# Mutating a nanobody against a plasmid stabilization protein

The target, a plasmid stabilization protein from Bacillota: MKYSVIRTDKFNDQLTDIILYINATFSKKEAIEYLDFLEIQINNLSEFLYIGVVPSYQPIAKQGYRALVCKQNIIFYKVNEEKKEIVLHIIVSSKKNYLYMI

The starting nanobody, numbered sequentially rather than by an antibody scheme: QVQLVESGGGLVQAGGSLRLSCAASGRTDRINLMGWFRQAPGKERDIVAAILVVNDGTYYADSVKGRFTISRDNAKNTVYLQMNSLKPEDTAVYYCNAKVAGPTIGGQYDSWGQGTQVTVSS

The predicted pose of the binder on its target:
Amino acid sequence: MKYSVIRTDKFNDQLTDIILYINATFSKKEAIEYLDFLEIQINNLSEFLYIGVVPSYQPIAKQGYRALVCKQNIIFYKVNEEKKEIVLHIIVSSKKNYLYMI
Amino acid sequence: QVQLVESGGGLVQAGGSLRLSCAASGRTDRINLMGWFRQAPGKERDIVAAILVVNDGTYYADSVKGRFTISRDNAKNTVYLQMNSLKPEDTAVYYCNAKVAGPTIGGQYDSWGQGTQVTVSS
């Protein structure tokens, strides 16, 4: 059972920023490897819908958000069972206060 | 090139417990997810449980939630399935699975164990 993956414009911009930062700070090779790692996590998520955790901050948990922790980043997503879709809303640093960025 | 070897299957009475083990070898650094699937006679192979390597996040099929627990020993590249409160409906061949990073961005392939029989008598 594999849901369609929908990526918001905000998610795409944030992913791009992460990858560009790595490319500029470390190398193109490391940027590609991290992109590969993140894309693998997204693909696993599309098959194992609820494998992300329920966020501890109740207001975002009550909105139906799930959080997938991927090394230095966290993907916040929702599952739309009616449309059989996963919507990737944002990807942020695990070291920042992401509670107010949603 | 990941090899998976299951153990721990057997015959048990309803209400009993079993613990399955799966040891991975080869390119284990390329494994991103490990899981257990099962196949009863005449049925398709169905997901039972999965665990992510990156954060130990878990997934369970509804039919096993609260009864089965998947866990992993990273140092030994081994995944376990603790099966409690077993029912005759749990009778199946249980297969270990690993999703292994492939050559394309985001790409993975499945590696499978040989399977171990679990039989739950009423």

All structures and binding outcomes here were computed, not measured.

## Leu52→Lys/Lys99→His/Ala101→Pro

We began with three binder positions. Leu52 in CDR2 packed on target Ile51, while in CDR3 Lys99 formed a salt bridge with target Glu47 and lay against Phe48, and Ala101 grazed Ile40. The modelled interaction got far weaker, with no reliable pose. A charge beside Ile51 or a lost salt bridge could explain that, but we couldn't separate the mutations.

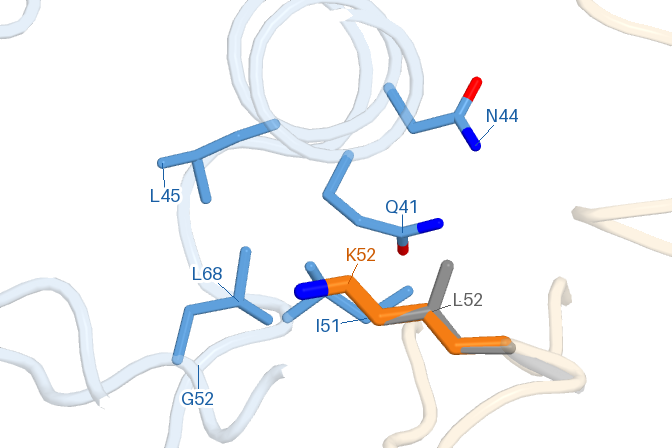
Leu52→Lys overlaid on the earlier pose near target Ile51, with the old side chain gray, the new one orange and target residues blue. Each close-up shows one of several predicted models, with close polar atoms joined by dashes; only those that persist from model to model count as bonds in the text.

## Val54→Ile/Gly106→Gln

Val54 in CDR2 rested on target Phe37 and Cys70, and the backbone of Gly106 in CDR3 hydrogen-bonded to target Asp36 and Asn43. This design was predicted to bind much worse and found no convincing placement. With the backbone so close to the target, glutamine may not have fitted.

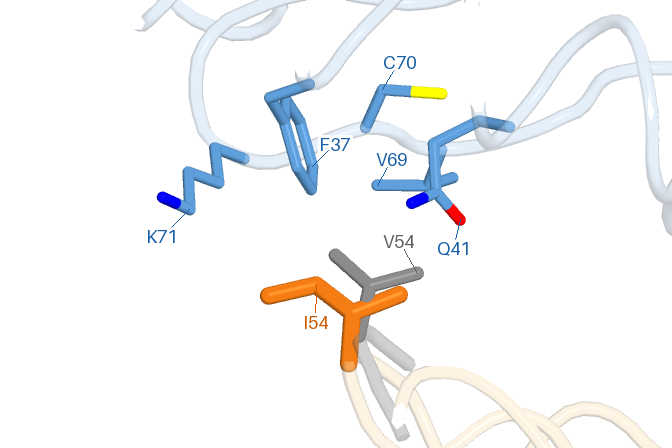
Val54→Ile beside target Phe37, Val69 and Cys70.

## Thr58→Pro/Ile105→Leu

Thr58 in CDR2 only brushed target Ile51, whereas Ile105 in CDR3 lay on the helix at target Leu35, Asp36 and Glu39. The result was a poorer predicted binder. Leucine kept the first two contacts but lost Glu39, proline still brushed Ile51, and binder Tyr59 picked up target Tyr50. Thinner helix packing or a constrained CDR2 backbone may have been responsible.

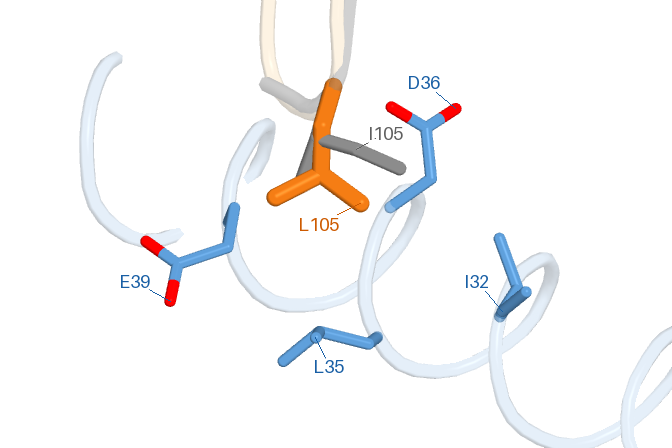
Ile105→Leu with target Leu35, Asp36 and Glu39.

## Lys99→Asn/Gln108→His

Lys99 supplied the salt bridge to target Glu47, and Gln108, also in CDR3, packed on target Ile40 and hydrogen-bonded to Asn44. By the model, binding became far less likely. No dependable complex emerged, perhaps because asparagine is short and uncharged and histidine can't easily copy glutamine's geometry.

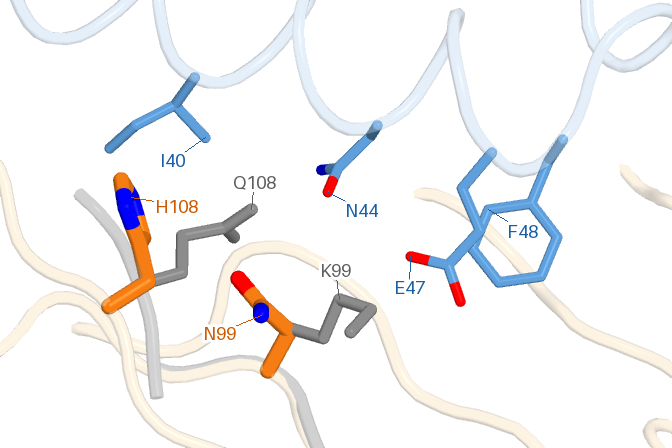
Lys99→Asn/Gln108→His overlaid on the earlier pose near target Asn44 and Glu47.

## Leu33→Ile/Gly106→Glu/Gly107→Ser

Leu33 in CDR1 leaned on target Phe48. Gly106 made its backbone hydrogen bonds, and Gly107 skimmed target Asp36 and Ile40. Predicted binding fell sharply, leaving no trustworthy pose. Glutamate would have brought bulk and like charge toward Asp36, though either other mutation could also have hurt.

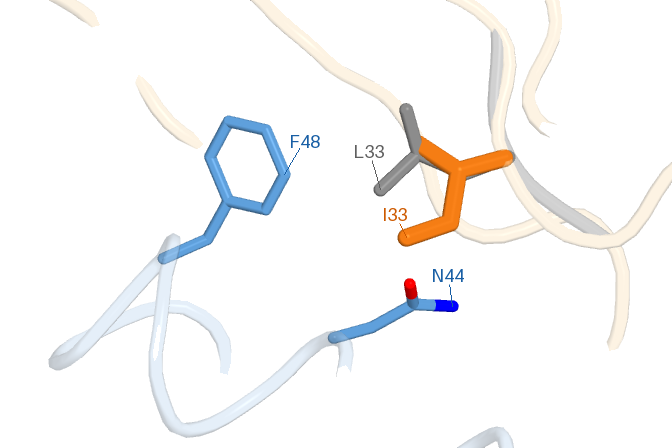
Leu33→Ile overlaid on the earlier pose near target Asn44 and Phe48.

## Ile105→Tyr/Gln108→Pro

Both original residues gripped the target helix, Ile105 around Leu35 and Gln108 at Ile40 and Asn44. The pair gave a much poorer predicted binder, which the model couldn't place with confidence. Proline cannot make glutamine's side-chain hydrogen bond, and tyrosine may have put a hydroxyl against a greasy surface.

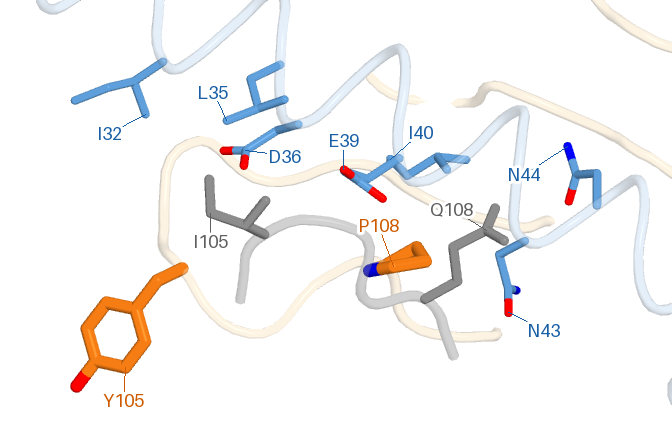
Ile105→Tyr/Gln108→Pro with target Leu35, Asp36, Ile40 and Asn44.

## Thr58→Asp/Gly106→Gln

Thr58 had only its light touch on target Ile51, while Gly106 bonded to Asp36 and Asn43. The modelled interaction weakened drastically, and the pose was uncertain. Every long side chain tried at 106 had gone this way, suggesting a shortage of room. Our running best was still the starting nanobody.

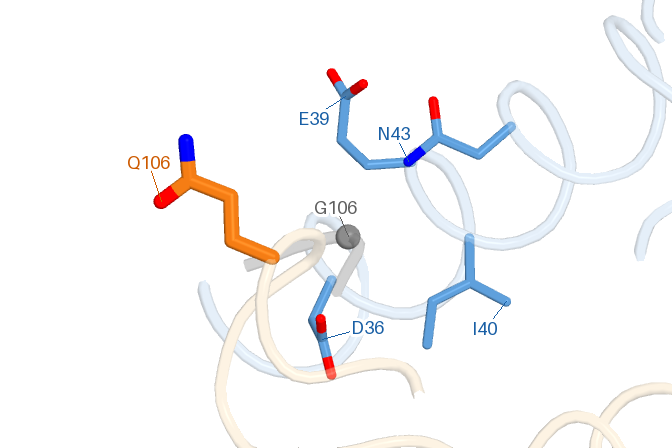
Gly106→Gln overlaid on the earlier pose near target Asp36 and Asn43.

## Val54→Phe/Gly57→Ser/Ile105→Phe

Val54 sat on target Phe37 and Cys70, Gly57 in CDR2 grazed Ile51, and Ile105 covered Leu35, Asp36 and Glu39. This design was predicted to bind better and became the running best.

Phe54 kept valine's partners and added target Gln41 and Val69, spanning helix and strand. Phe105 exchanged Glu39 for the hydrophobic Ile32. Ser57 still just grazed Ile51, and binder Tyr59 reached target Tyr50. The broad rings plausibly buried more nonpolar surface, but no single mutation could be credited.

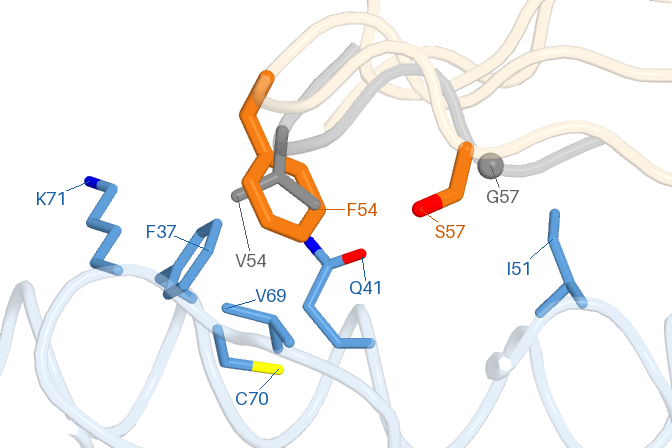
Val54→Phe/Gly57→Ser with target Phe37, Gln41, Ile51, Val69 and Cys70.

## Thr58→Asp/Tyr59→Asp/Gly106→Ala

Thr58 remained marginal, Tyr59 in CDR2 packed on the target loop at Phe48, Tyr50 and Ile51, and Gly106 had supplied backbone bonds to the helix. The modelled interaction got stronger, and we carried all three mutations forward.

Asp59 gave up Phe48 but hydrogen-bonded to the backbone of target Tyr50, and a carboxylate suits a loop's exposed amides. Asp58 made only glancing contacts. Ala106 had no steady partner, yet binder Thr104 now packed on target Asp36 and the Phe105 backbone bonded to it. CDR3 had apparently adjusted around a small methyl group.

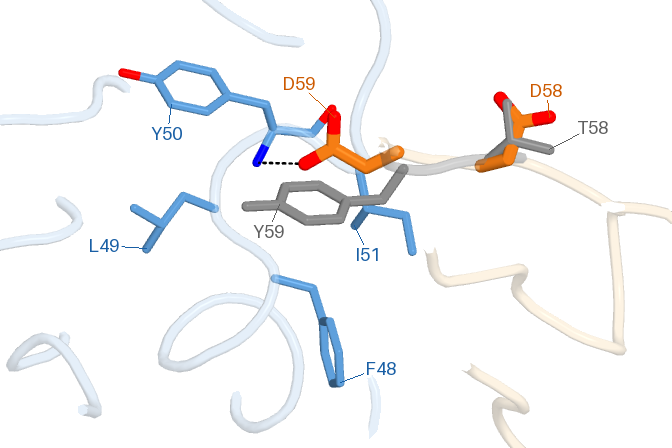
Tyr59→Asp/Thr58→Asp beside target Phe48, Leu49, Tyr50 and Ile51.

## Asn55→Tyr/Asp59→Ile/Phe105→Tyr

In CDR2, Asn55 and Asp59 hydrogen-bonded to the target backbone at Val69 and Tyr50, respectively. Phe105 covered target Ile32, Leu35 and Asp36. The design was far less likely to bind, by the model, and had no credible pose. Losing two polar anchors may have been enough, though both designs with Tyr105 had now fared badly.

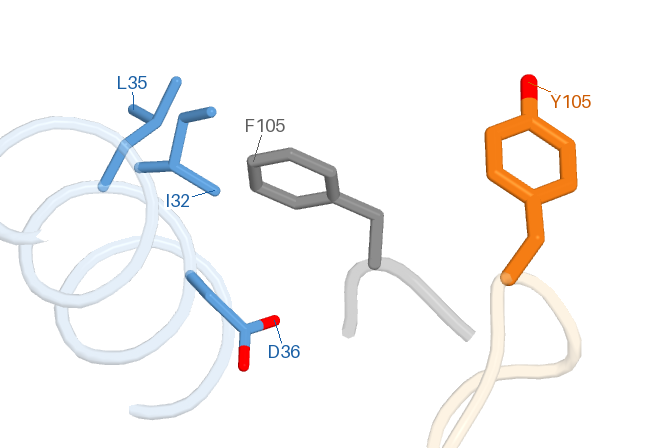
Phe105→Tyr overlaid on the earlier pose near target Ile32, Leu35 and Asp36.

## Ser57→Asn/Phe105→Ser

Ser57 scarcely met target Ile51, while Phe105 held the helix through its ring and backbone. Predicted binding was much worse. Asn57 gained a hydrogen bond to the Ile51 backbone, but Ser105 made no lasting contact, and binder Thr104 came off target Asp36. The ring had probably been holding that stretch of CDR3 down.

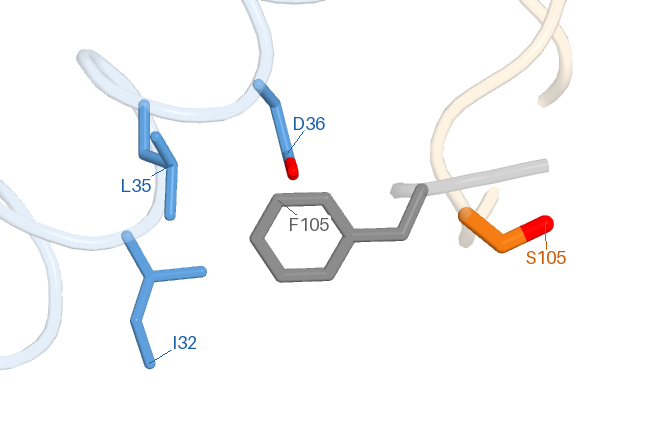
Phe105→Ser with target Ile32, Leu35 and Asp36.

## Phe54→Val/Asp58→Gln/Asn97→Leu

Phe54 touched target Phe37, Gln41, Val69 and Cys70, Asp58 brushed Tyr50 and Ile51, and Asn97 in CDR3 had no steady partner. The modelled interaction was about unchanged, so the running best stayed.

Val54 packed on target Phe37 and Lys71, Gln58 stayed peripheral, and Leu97 just reached Phe48. Either the ring at 54 was dispensable or the other mutations made up for it.

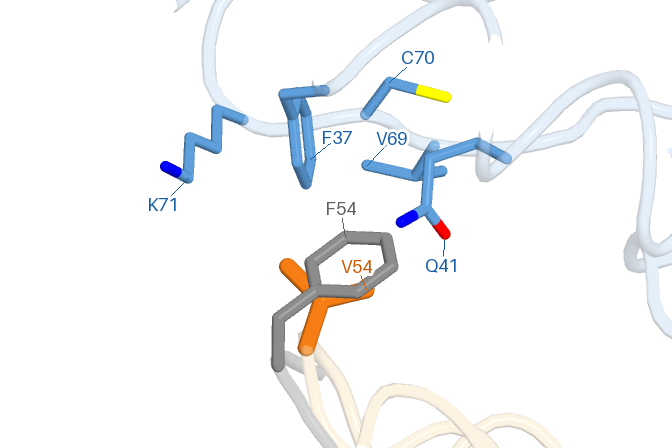
Phe54→Val with target Phe37, Cys70 and Lys71.

## Ser57→Arg/Ala101→Ser/Phe105→Asn

Ser57 and Ala101 lightly touched target Ile51 and Ile40, respectively, and Phe105 lay over Ile32, Leu35 and Asp36. Here we got a far poorer predicted binder.

Arg57 bonded to the target backbone at Tyr50, Ile51 and Gly52 and packed on Ile51 and Val53, but approached the like-charged Arg66. Ser101 stayed marginal, and binder Leu33 gained target Asn44. Meanwhile Asn105 and Thr104 lost the helix, and binder Asn55 and Asp59 lost their backbone bonds. The new contacts seemingly couldn't replace those anchors.

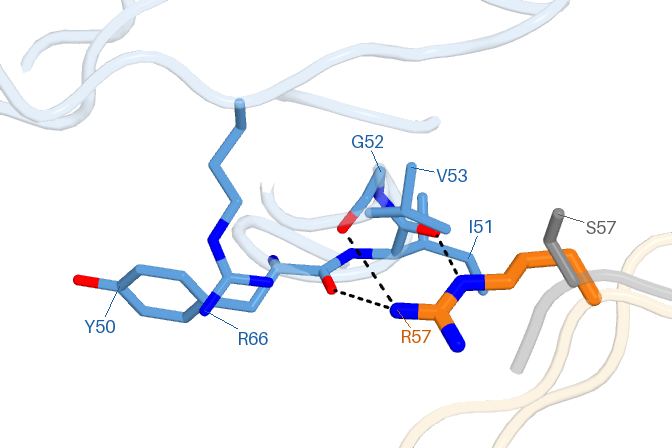
Ser57→Arg with target Tyr50, Ile51, Gly52, Val53 and Arg66.

## Leu33→Gly/Leu52→Arg

These two leucines covered target Phe48 and Ile51, respectively. Replacing them made the modelled interaction much weaker, with no settled pose. Glycine offers nothing to pack with, and arginine, like lysine earlier, probably brought charge into a hydrophobic contact.

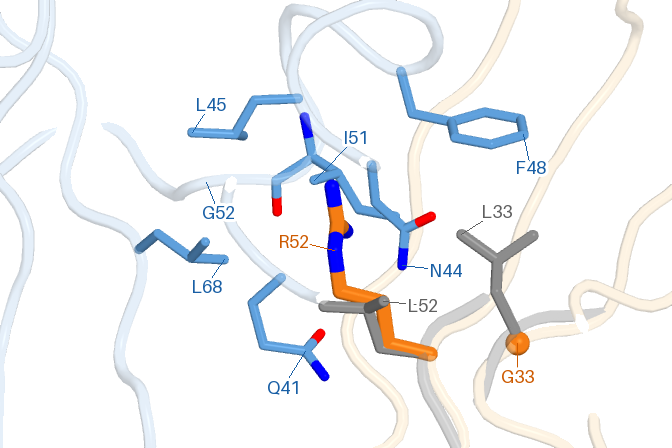
Leu33→Gly/Leu52→Arg overlaid on the earlier pose near target Phe48 and Ile51.

## Leu33→Ser/Phe54→Val

Leu33 packed on target Phe48, and Phe54 on the patch around Phe37. The model made binding much less likely and offered no reliable complex. Since Val54 had been tolerated before, suspicion fell on the small, polar serine leaving Phe48 partly uncovered.

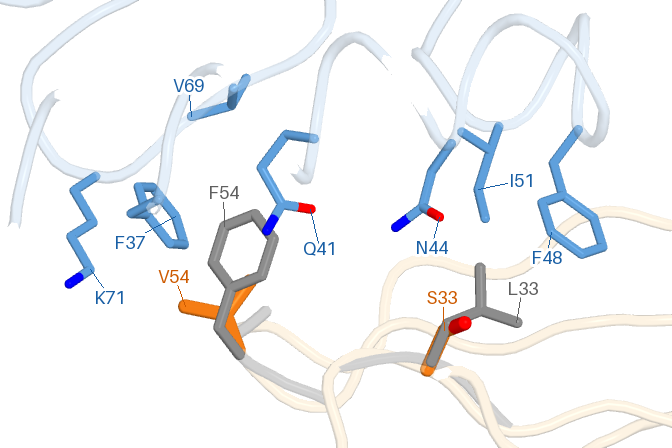
Leu33→Ser/Phe54→Val overlaid on the earlier pose near target Phe37 and Phe48.

## Asp58→Thr/Ala101→Pro

Asp58 skimmed target Tyr50 and Ile51, and Ala101 hardly reached Ile40. This pair was predicted to bind better and gave us a new running best.

The restored Thr58 stayed peripheral, while Pro101 packed properly on Ile40. Binder Asn32 gained a hydrogen bond to target Gln41 and Asp59 one to the Leu49 backbone, though Phe54 lost Cys70. Proline may have added nonpolar contact and stiffened CDR3, which would point to its companion mutations as the trouble in the first design.

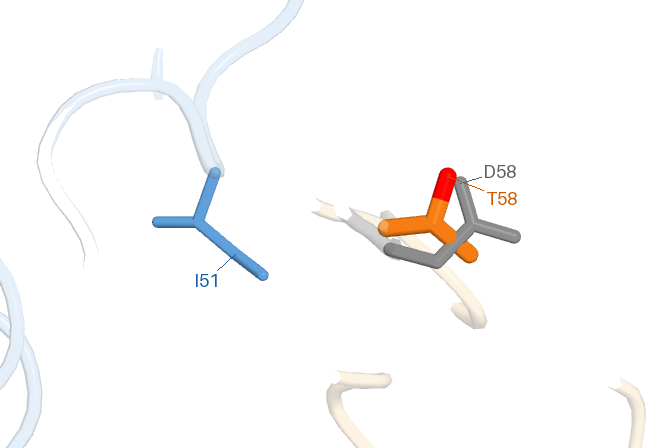
Asp58→Thr beside target Ile51.

## Asn32→Leu/Leu33→Pro/Phe54→His

Asn32 in CDR1 hydrogen-bonded to target Gln41, Leu33 lay on Phe48, and Phe54 packed on Phe37 and Gln41. The modelled interaction became far weaker, without a convincing pose. Leucine cannot make that side-chain bond, proline may have distorted CDR1, and histidine is more polar than phenylalanine, so any could have contributed.

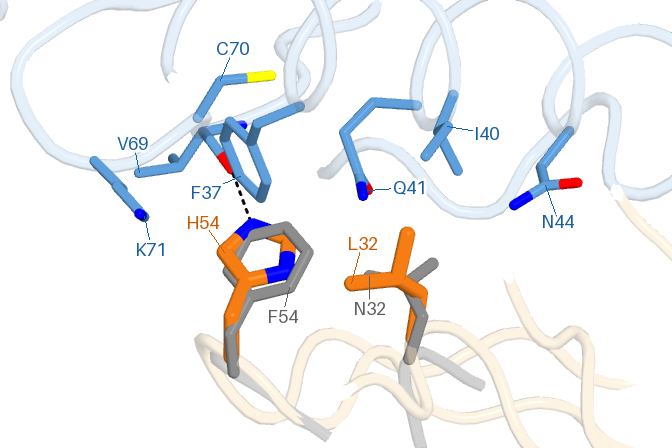
Asn32→Leu/Phe54→His with target Phe37, Ile40 and Gln41.

## What the predictions favor

The best design overall carried Val54→Phe/Gly57→Ser/Tyr59→Asp/Ala101→Pro/Ile105→Phe/Gly106→Ala. It was predicted to bind far better than the start, with a confidently modelled interface.

Its sequence: QVQLVESGGGLVQAGGSLRLSCAASGRTDRINLMGWFRQAPGKERDIVAAILVFNDSTDYADSVKGRFTISRDNAKNTVYLQMNSLKPEDTAVYYCNAKVPGPTFAGQYDSWGQGTQVTVSS

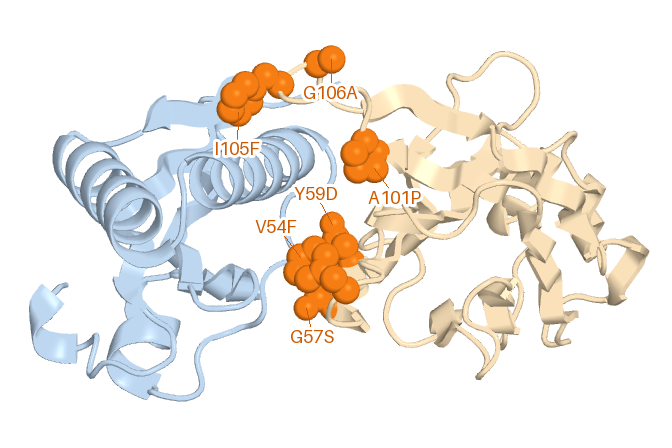
The final complex, with the target pale blue, the binder pale orange and side chains that differ from the start as orange spheres.

The predictions favored hydrophobic cover for the target loop. Target Phe48 was surrounded by binder Leu33, Ala50, Lys99 and the framework's Phe37 and Ile47, while target Ile51 met binder Leu52 and Ser57. On the helix, they favored Phe105 over target Ile32 and Leu35, Pro101 on Ile40, and phenylalanine or valine at 54 against target Phe37.

Around those patches, the favored design placed specific polar partners: binder Lys99 for target Glu47, Gln108 for Asn44, Asn32 for Gln41, Asn55 for the Val69 backbone, and Asp59 for the backbone of Leu49 and Tyr50. Binder position 58 tolerated several polar residues.

Mutations always came in groups, so the cautions are inferences. The predictions argued against replacing Leu33 or Lys99, putting positive charge at 52, using polar residues at 105, or going larger than alanine at 106. Extra hydrogen bonds from 57 did not rescue designs that had lost the hydrophobic anchor at 105.